# Side-chain replacements in a nanobody directed at an ABM domain

The target, an ABM domain-containing protein from Alphaproteobacteria, posed a problem of mixed chemistry. Its site combined helical surface with the edge of a strand, so a binder had to cover hydrophobic side chains, accommodate nearby lysines and glutamates, and pair with exposed backbone. All structures and outcomes described here were computed, and none was tested by experiment.

Target sequence: MYARIINITAQSETQLTMWQEMFKNIGSKNLTELGAIQITLTKISPNKAVLVNIYKDKNTAVKVFQNTKDKVSELSKLLKMEINEGEVVFSQNLLTQE

Starting nanobody sequence: EVQLLESGGGLVQPGGSLRLSCAASGRILRIFDSAWFRQAPGKERELVSEIYLSDVTNYADSVKGRFTISRDNSKNTLYLQMNSLKPEDTAVYYCNAFIQVDGVLEDYWGQGTLVTVSS

In silico complex, binder last:
């Protein structure tokens, strides 16, 4: 598995909230259709959030980046973005066990 | 200001080799993906090879096995090793990279370097 981690700093709480709603309604669906297998968006503070996207492999992560880079470029002009990525060395999901 | 500068182009005989370099300068936070494109006279610009932050690489079918893309992150430099050159490889070669500068992510292009493969 391969992860892309995006730290987002908005200019205001209002800007972050508006972006978060657009992401939940539009961006998350697009990422899922392109091949994201897990998407987690966490509000860190009123104007800061962290997005973690997980893909099955490096090739999928590359495909998703290629298909979203124009939108990422546009967003980077409005929101401060710090983007990191790497191989997932441990992952466990316990919330869906019954 | 970010600039990409290609070097290493020139005249070479068929079967010869060249190594292209592309040096990125300026206040660069991160280089995400990098590529070589080429444009022959009267033709559209085409992708030759690309390398991503993850080290995944791709090659056009016409250069597979003959060309090798690589990079040196300590020097912000992209390379293209071109072996077994053919007259069909004659083109202006352009460096392209998706770079983060002051928080903004954009594509950057070099001015190109001419490669001529001729007897």
């Amino acid at each position: 598995m391969y992860a892309r981690i995006i730290n987002i700093t908005a200019q205001s709480e209002t800007q972050l909230t508006m972006w978060q709603e657009m992401f939940k309604n539009i961006g998350s669906k697009n990422l899922t259709e392109l091949g994201a297998i897990q998407i987690t968006l966490t509000k860190i503070s009123p104007n800061k959030a962290v997005l973690v996207n997980i893909y099955k492999d490096k090739n999928t992560a590359v495909k998703v980046f290629q298909n979203t880079k124009d939108k990422v470029s546009e967003l980077s002009k409005l929101l401060k973005m710090e983007i990191n990525e790497g191989e997932v060395v441990f992952s466990q999901n316990l919330l869906t066990q019954e | 200001e970010v600039q990409l500068l290609e070097s290493g182009g020139g005249l070479v005989q068929p079967g010869g080799s060249l190594r292209l370099s592309c040096a990125a300068s300026g206040r660069i936070l991160r280089i995400f993906d990098s590529a070589w494109f080429r444009q022959a006279p009267g033709k559209e610009r085409e992708l030759v090879s690309e390398i991503y932050l993850s080290d995944v690489t791709n090659y056009a079918d016409s250069v597979k096995g003959r060309f090798t893309i690589s990079r040196d992150n300590s020097k912000n430099t992209l390379y293209l090793q071109m072996n077994s050159l053919k007259p069909e490889d004659t083109a202006v070669y352009y460096c392209n990279a998706f770079i983060q500068v002051d928080g903004v992510l954009e594509d950057y292009w070099g001015q190109g370097t001419l490669v001529t493969v001729s007897s």

Numbering was sequential along each chain and followed no antibody scheme. In the starting design, the binder's CDR1 lay against target Phe65, Lys69, Ile83 and Asn84. CDR2 covered the helical stretch from Lys58 to Gln66 and reached Tyr2 and Glu85, while CDR3 extended from Phe65 to Lys77 and the strand at Met81. Each mutant was made from, and compared with, the best design so far, termed the parent.

## p.Leu53Asn and p.Glu106Ser

The model predicted that p.Leu53Asn with p.Glu106Ser greatly weakened the interface. In the parent, Leu53 of CDR2 had rested against target Glu85, and Glu106 of CDR3 had only grazed target Ser73 and Lys77. The mutant could not be placed reliably on the target. Losing nonpolar cover at position 53 may have mattered, but the two effects could not be separated.

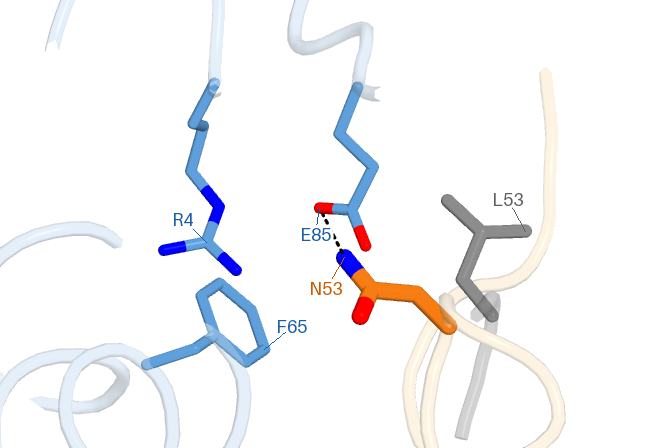
The p.Leu53Asn site, with the old side chain in gray, the new one in orange, and target Arg4, Phe65 and Glu85 in blue. Each close-up shows one of several predicted models, with close polar atoms joined by dashes; the discussion ignores those that don't recur across predictions.

## p.Phe32Tyr and p.Tyr52Leu

With p.Phe32Tyr and p.Tyr52Leu in place, the binder was predicted to fall far short of the parent. Phe32 of CDR1 had lain against target Phe65 and Ile83, and Tyr52 of CDR2 against target Val62 and Gln66. The replacements brought a hydroxyl to the first, hydrophobic patch and took a ring from the second. No dependable pose emerged to show which mattered.

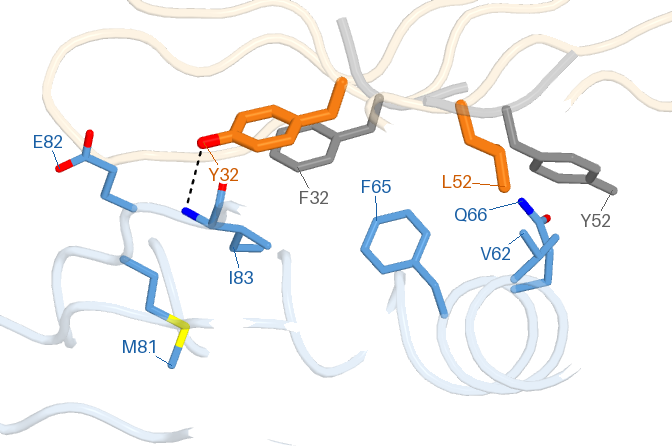
The p.Phe32Tyr and p.Tyr52Leu sites with target Val62, Phe65, Gln66 and Ile83.

## p.Phe98Gln and p.Asp107Trp

Together, p.Phe98Gln and p.Asp107Trp in CDR3 strongly disfavored predicted binding. Phe98 had covered target Phe65, Lys69 and Ser73, while Asp107 had made marginal contact with Lys69. The binding mode became uncertain. Either the lost aromatic packing or the exchange of a carboxylate for a bulky indole near the lysine could have been responsible.

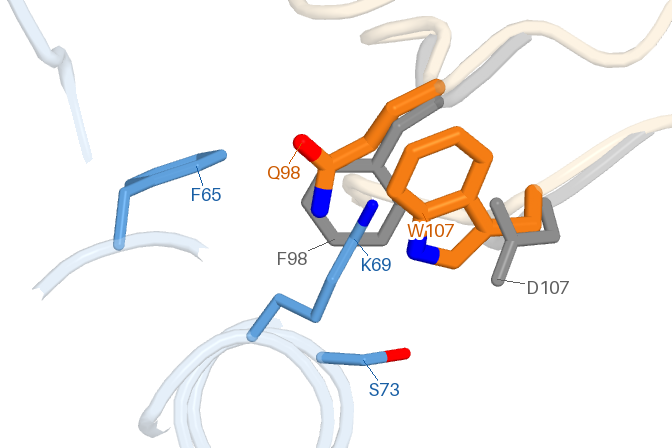
The p.Phe98Gln and p.Asp107Trp mutant laid onto the parent's pose, with target Phe65, Lys69 and Ser73.

## p.Tyr52Leu and p.Val104Ile

According to the model, p.Tyr52Leu with p.Val104Ile left the interface much weaker. Val104 of CDR3 had touched target Lys77, and isoleucine added only a methylene group. Leucine, by contrast, removed the ring that had met target Val62 and Gln66. Position 52 was thus the likelier cause, although no trustworthy pose was obtained.

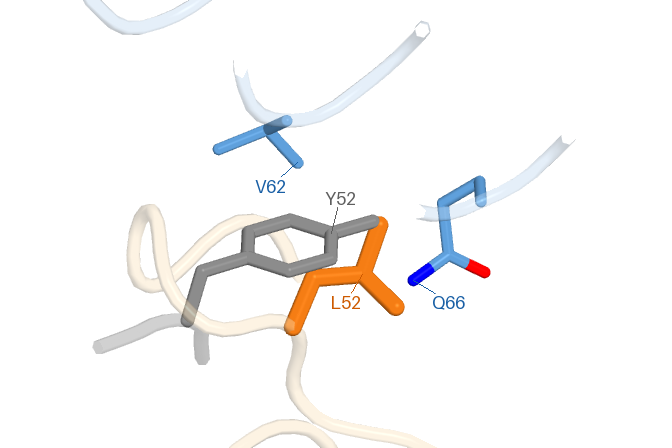
The p.Tyr52Leu site with target Val62 and Gln66.

## p.Asp33Gln

Carrying p.Asp33Gln, the binder was predicted to outbind the parent. Asp33 of CDR1 had formed a salt bridge with target Lys69. Glutamine hydrogen-bonded to that lysine instead and also packed against target Phe65, suggesting that a longer, neutral side chain better suited a spot beside an aromatic ring.

Binder Tyr52 also gained contact with Phe65. Binder Gln100 shifted its hydrogen bond from the target's Met81 backbone to that of Ile83 and met Glu82, while Val104 left target Lys77. This mutant became the parent.

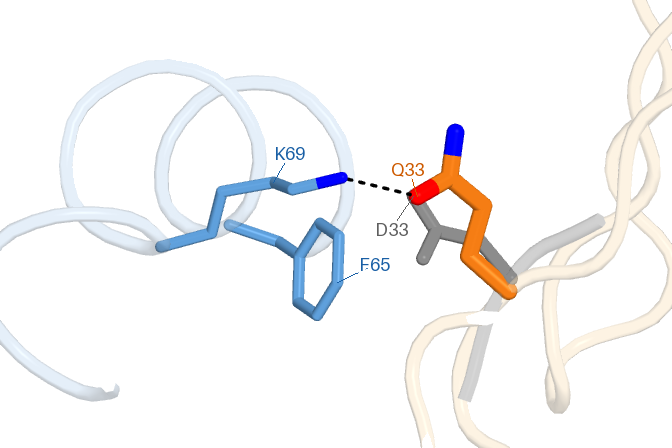
The p.Asp33Gln site with target Phe65 and Lys69.

## p.Leu29Glu and p.Val56Glu

The pair p.Leu29Glu and p.Val56Glu had a neutral influence on predicted binding. In CDR1, Glu29 put a like charge near target Glu82, where leucine had packed. In CDR2, Glu56 kept valine's contacts with target Lys58 and Val62. Both positions may have been permissive, or opposing effects may have cancelled. The parent was retained.

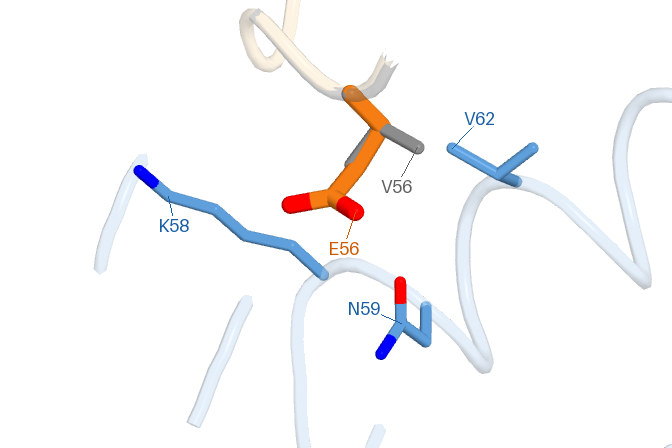
The p.Val56Glu site with target Lys58, Asn59 and Val62.

## p.Tyr52Leu and p.Gly103Tyr

The model indicated that p.Tyr52Leu with p.Gly103Tyr severely weakened the interface. Leu52 still touched target Val62 and Gln66 but lacked tyrosine's packing on Phe65 and its hydrogen bond to Gln66. In CDR3, Tyr103 lay against target Lys80 and Glu82, at the expense of the backbone-to-backbone hydrogen bond between Gly103 and target Met81. Binder Arg30 also lost its bond to target Asn84. The added side-chain packing apparently did not offset these losses.

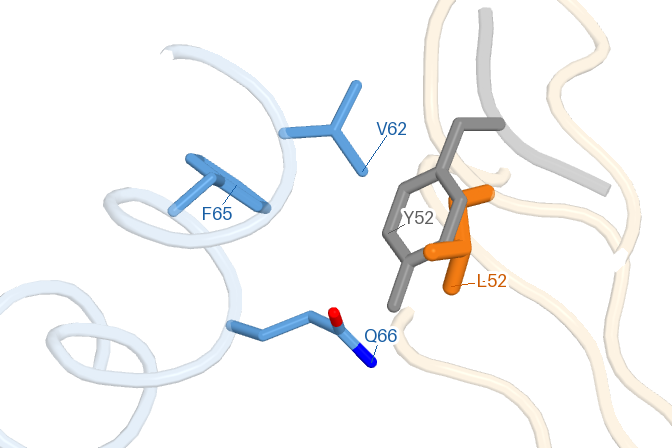
The p.Tyr52Leu site with target Val62, Phe65 and Gln66.

## p.Tyr52Leu and p.Ser54Gly

With p.Tyr52Leu and p.Ser54Gly in CDR2, the binder was expected to underperform the parent. Leu52 again lacked the contact with target Phe65 and the hydrogen bond to Gln66. Gly54 preserved a backbone hydrogen bond to target Lys58 but gave up serine's packing on Tyr2 and Lys58. Binder Arg30 exchanged its bond to target Asn84 for a salt bridge with Glu85, and binder Leu53 reached target Phe65, rearrangements that may have softened the loss.

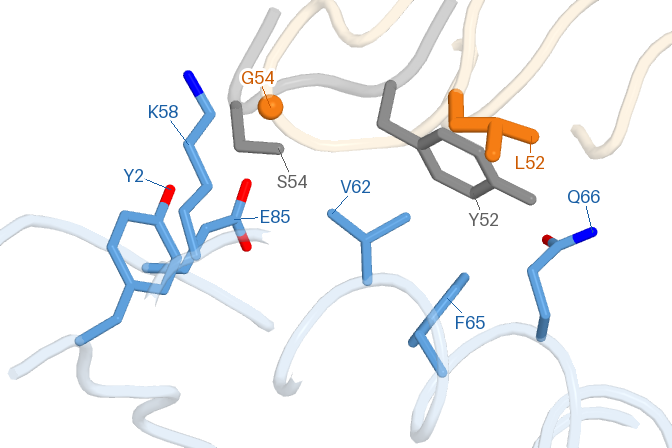
The p.Tyr52Leu and p.Ser54Gly sites with target Tyr2, Lys58, Val62, Phe65, Gln66 and Glu85.

## p.Glu50Asn and p.Leu53Val

Within CDR2, p.Glu50Asn and p.Leu53Val disfavored modelled binding. Glu50 had brushed target Gln66, whereas Asn50 made no lasting contact, and Val53 packed on target Glu85 as leucine had. Binder Gln33 lost its hydrogen bond to target Lys69, while Gln100 gained one to the Met81 backbone. These small changes did not clearly explain the decline.

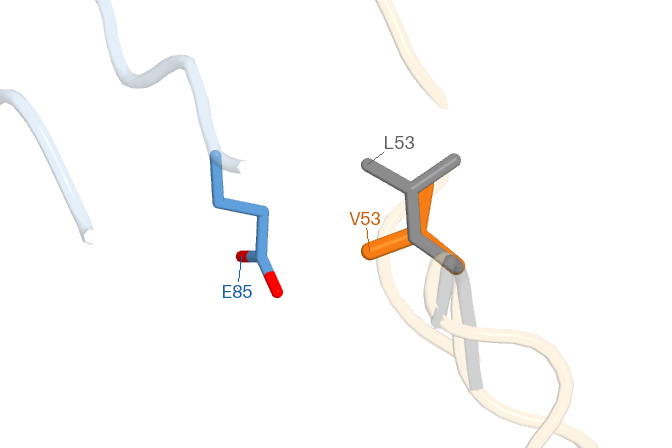
The p.Leu53Val site with target Glu85.

## p.Gln100Leu

In the model, p.Gln100Leu left the strength of the interface intact. Leucine at this CDR3 position kept the packing on target Glu82 but could not hydrogen-bond to the Ile83 backbone. Binder Leu105 moved from target Ile83 to Val72, and binder Glu106 lost a salt bridge with target Lys77. The polar bond at position 100 therefore seemed dispensable. The parent was unchanged.

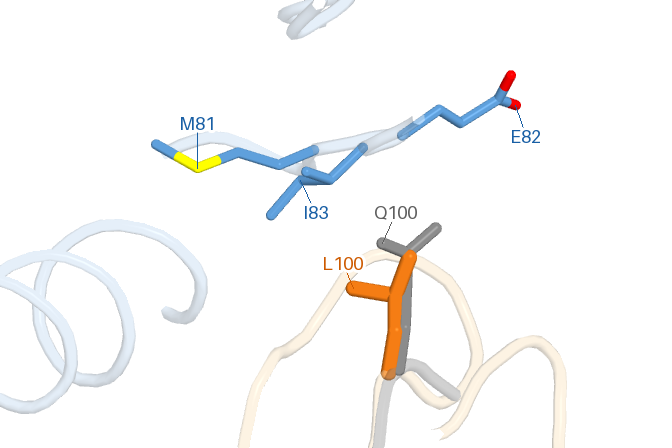
The p.Gln100Leu site with target Met81, Glu82 and Ile83.

## p.Tyr52Leu

With p.Tyr52Leu alone, the binder was predicted to bind far less well than the parent. Tyrosine had spanned target Val62, Phe65 and Gln66 and hydrogen-bonded to the last, whereas leucine reached only Val62 and Phe65. This mutant isolated the replacement, which could have accounted for much of the decline in the earlier pairs containing it. The helix appeared to need a long, flat side chain with a polar tip.

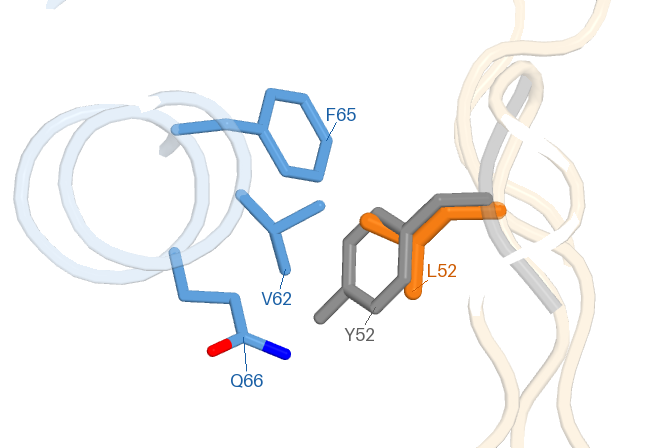
The lone p.Tyr52Leu replacement with target Val62, Phe65 and Gln66.

## p.Leu29Asn and p.Ser54Asp

Combined, p.Leu29Asn and p.Ser54Asp made little difference to predicted binding. Neither new residue held a steady contact, so position 29 released target Glu82 and position 54 released Tyr2 and Lys58. Binder Tyr52 gained hydrogen bonds to target Arg4 and Glu85, and binder Gln33 turned from target Phe65 and Lys69 to Gln66. The new bonds may have compensated, but the mutant was not carried forward.

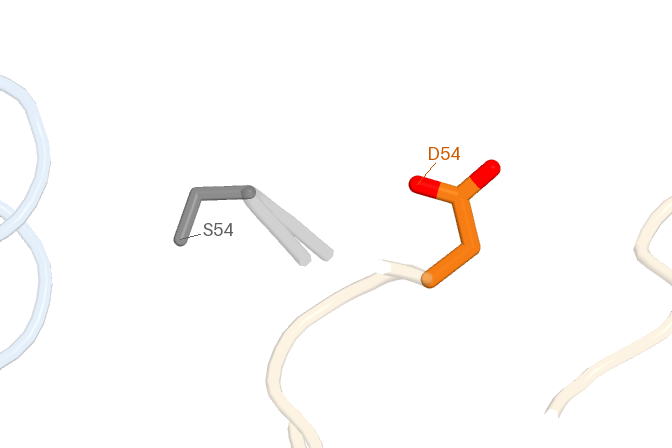
The p.Ser54Asp site, with the parent laid onto the mutant's pose and no target residue near enough to be drawn.

## p.Phe98Asp

The model suggested that p.Phe98Asp preserved the strength of the interface. Aspartate lost the ring's contact with target Ser73 but still touched Phe65 and Lys69, and formed a salt bridge with the lysine. Binder Gln33 let go of both residues, while binder Leu105 moved onto target Phe65 and Val72. Charge pairing and repacking apparently substituted for the ring, which was thus not essential in this background. The parent kept Phe98.

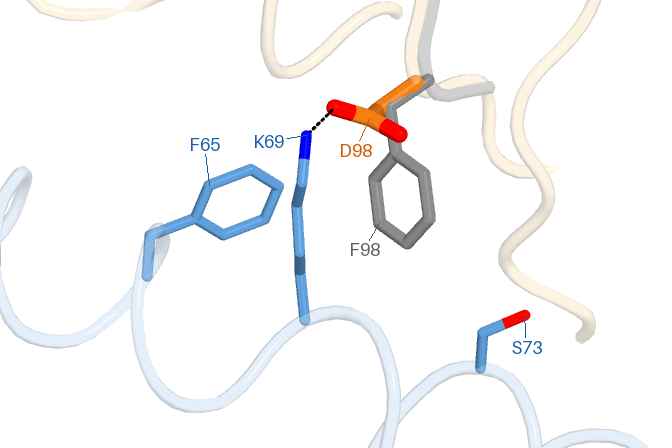
The p.Phe98Asp site with target Phe65, Lys69 and Ser73.

## p.Gln100Glu and p.Leu105His

With p.Gln100Glu and p.Leu105His in CDR3, the binder was expected to surpass the parent. Glu100 retained glutamine's contacts with target Glu82 and the Ile83 backbone. His105 kept leucine's backbone hydrogen bonds to target Ser73 and Ser76 and its packing on Ile83, and added packing on Val72 and Ser76 and a hydrogen bond to the Met81 backbone. An imidazole can both fill space and pair with a strand edge, which offered a plausible explanation, though neither replacement was tested alone. Both passed into the new parent.

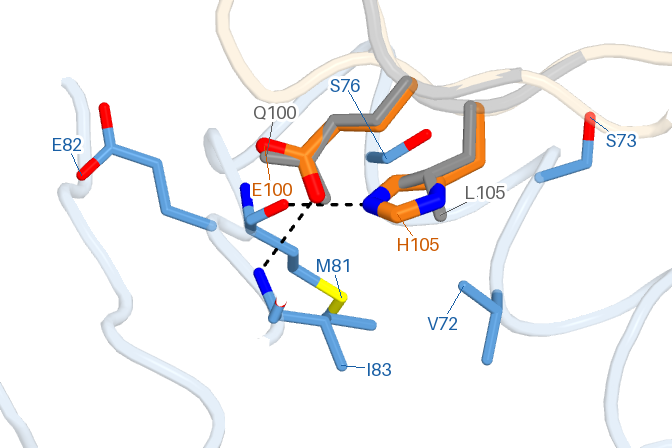
The p.Leu105His and p.Gln100Glu sites with target Val72, Ser73, Ser76, Met81, Glu82 and Ile83.

## p.Phe32Tyr and p.Val56Gln

Introducing p.Phe32Tyr and p.Val56Gln disfavored computed binding. Both residues kept their predecessors' packing and added hydrogen bonds, Tyr32 to the target's Ile83 backbone and Gln56 to target Asn59. Binder Glu100, however, lost its contacts with target Glu82 and Ile83. The tyrosine hydroxyl may have displaced it from the strand, although the pair did not isolate that effect.

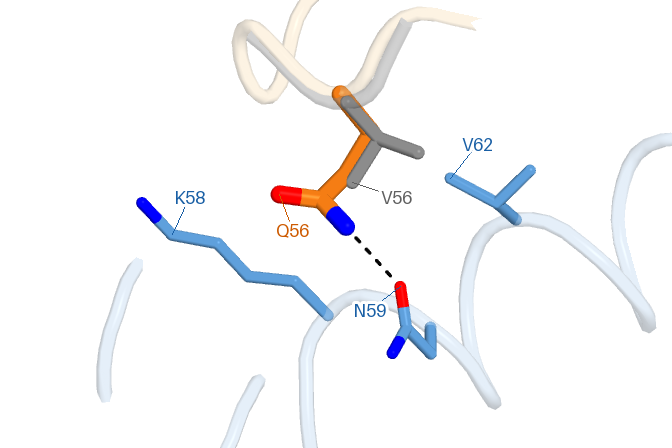
The p.Val56Gln site with target Lys58, Asn59 and Val62.

## p.Tyr52Val

The model predicted that p.Tyr52Val weakened the interface. Valine touched target Val62 and Phe65 but no longer reached Gln66. The surrounding loop rearranged: binder Ser54 left target Tyr2 and Lys58, while binder Leu53 and Asp55 engaged Lys58 through a backbone hydrogen bond and a salt bridge, respectively. Like leucine, valine apparently could not supply tyrosine's combination of reach and polarity.

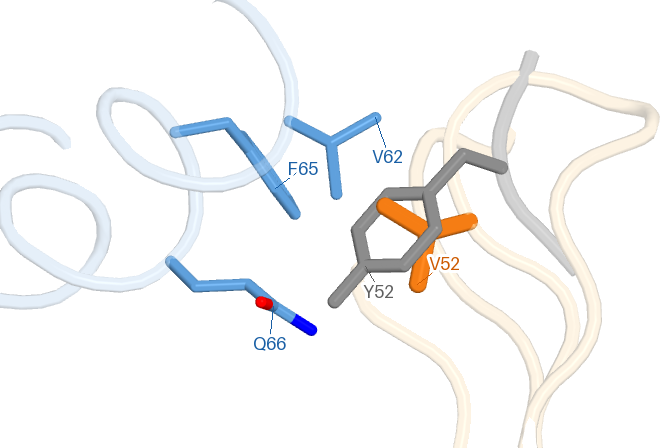
The p.Tyr52Val site with target Val62, Phe65 and Gln66.

## p.Leu29Ser and p.Phe32His

With p.Leu29Ser and p.Phe32His in CDR1, the binder was predicted to outperform the parent. Position 29 had no steady target contact before or after, and His32 packed on target Phe65 and Ile83 as phenylalanine had. The contacts therefore did not explain the gain. A smaller, more polar ring or an altered loop conformation might have contributed. Both replacements were kept.

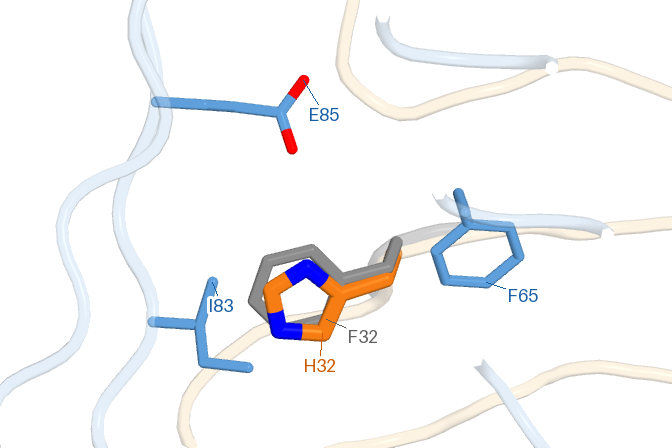
The p.Phe32His site with target Phe65, Ile83 and Glu85.

## The resulting design and the requirements of the site

The best design carried p.Leu29Ser, p.Phe32His, p.Asp33Gln, p.Gln100Glu and p.Leu105His. Its interface was modelled with confidence, and it was predicted to bind far better than the starting nanobody.

Final sequence: EVQLLESGGGLVQPGGSLRLSCAASGRISRIHQSAWFRQAPGKERELVSEIYLSDVTNYADSVKGRFTISRDNSKNTLYLQMNSLKPEDTAVYYCNAFIEVDGVHEDYWGQGTLVTVSS

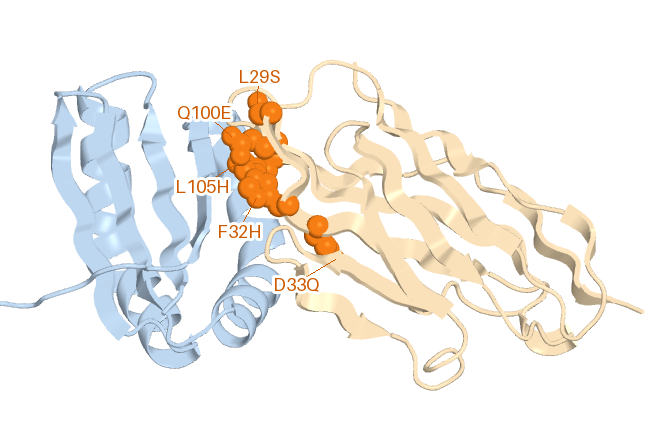
The whole final complex, with the target in pale blue, the binder in pale orange, and side chains that differ from the start as orange spheres.

The predictions favored a binder that surrounded target Phe65 while engaging the nearby strand. The clearest preference was for tyrosine at binder position 52, spanning target Val62, Phe65 and Gln66. Glutamine was preferred to aspartate at position 33, beside target Phe65 and Lys69. A compact ring at position 32 covered target Phe65 and Ile83, and position 98 accepted either an aromatic ring or a carboxylate paired with target Lys69.

Along the strand, the favored design used Arg30, Glu100, Gly103 and His105 to hydrogen-bond to the target's Met81 and Ile83 backbone, with His105 also bridging to the helix at Val72, Ser73 and Ser76. Positions 29 and 100 were comparatively tolerant.

Above all, the predictions argued against aliphatic side chains at position 52. Tyrosine at 32 or 103, asparagine or valine at 53, and tryptophan at 107 also warranted caution, although each appeared only alongside another replacement. Additional hydrogen bonds did not by themselves ensure better predicted binding, and the favored design added them while keeping its packing across the helix and strand.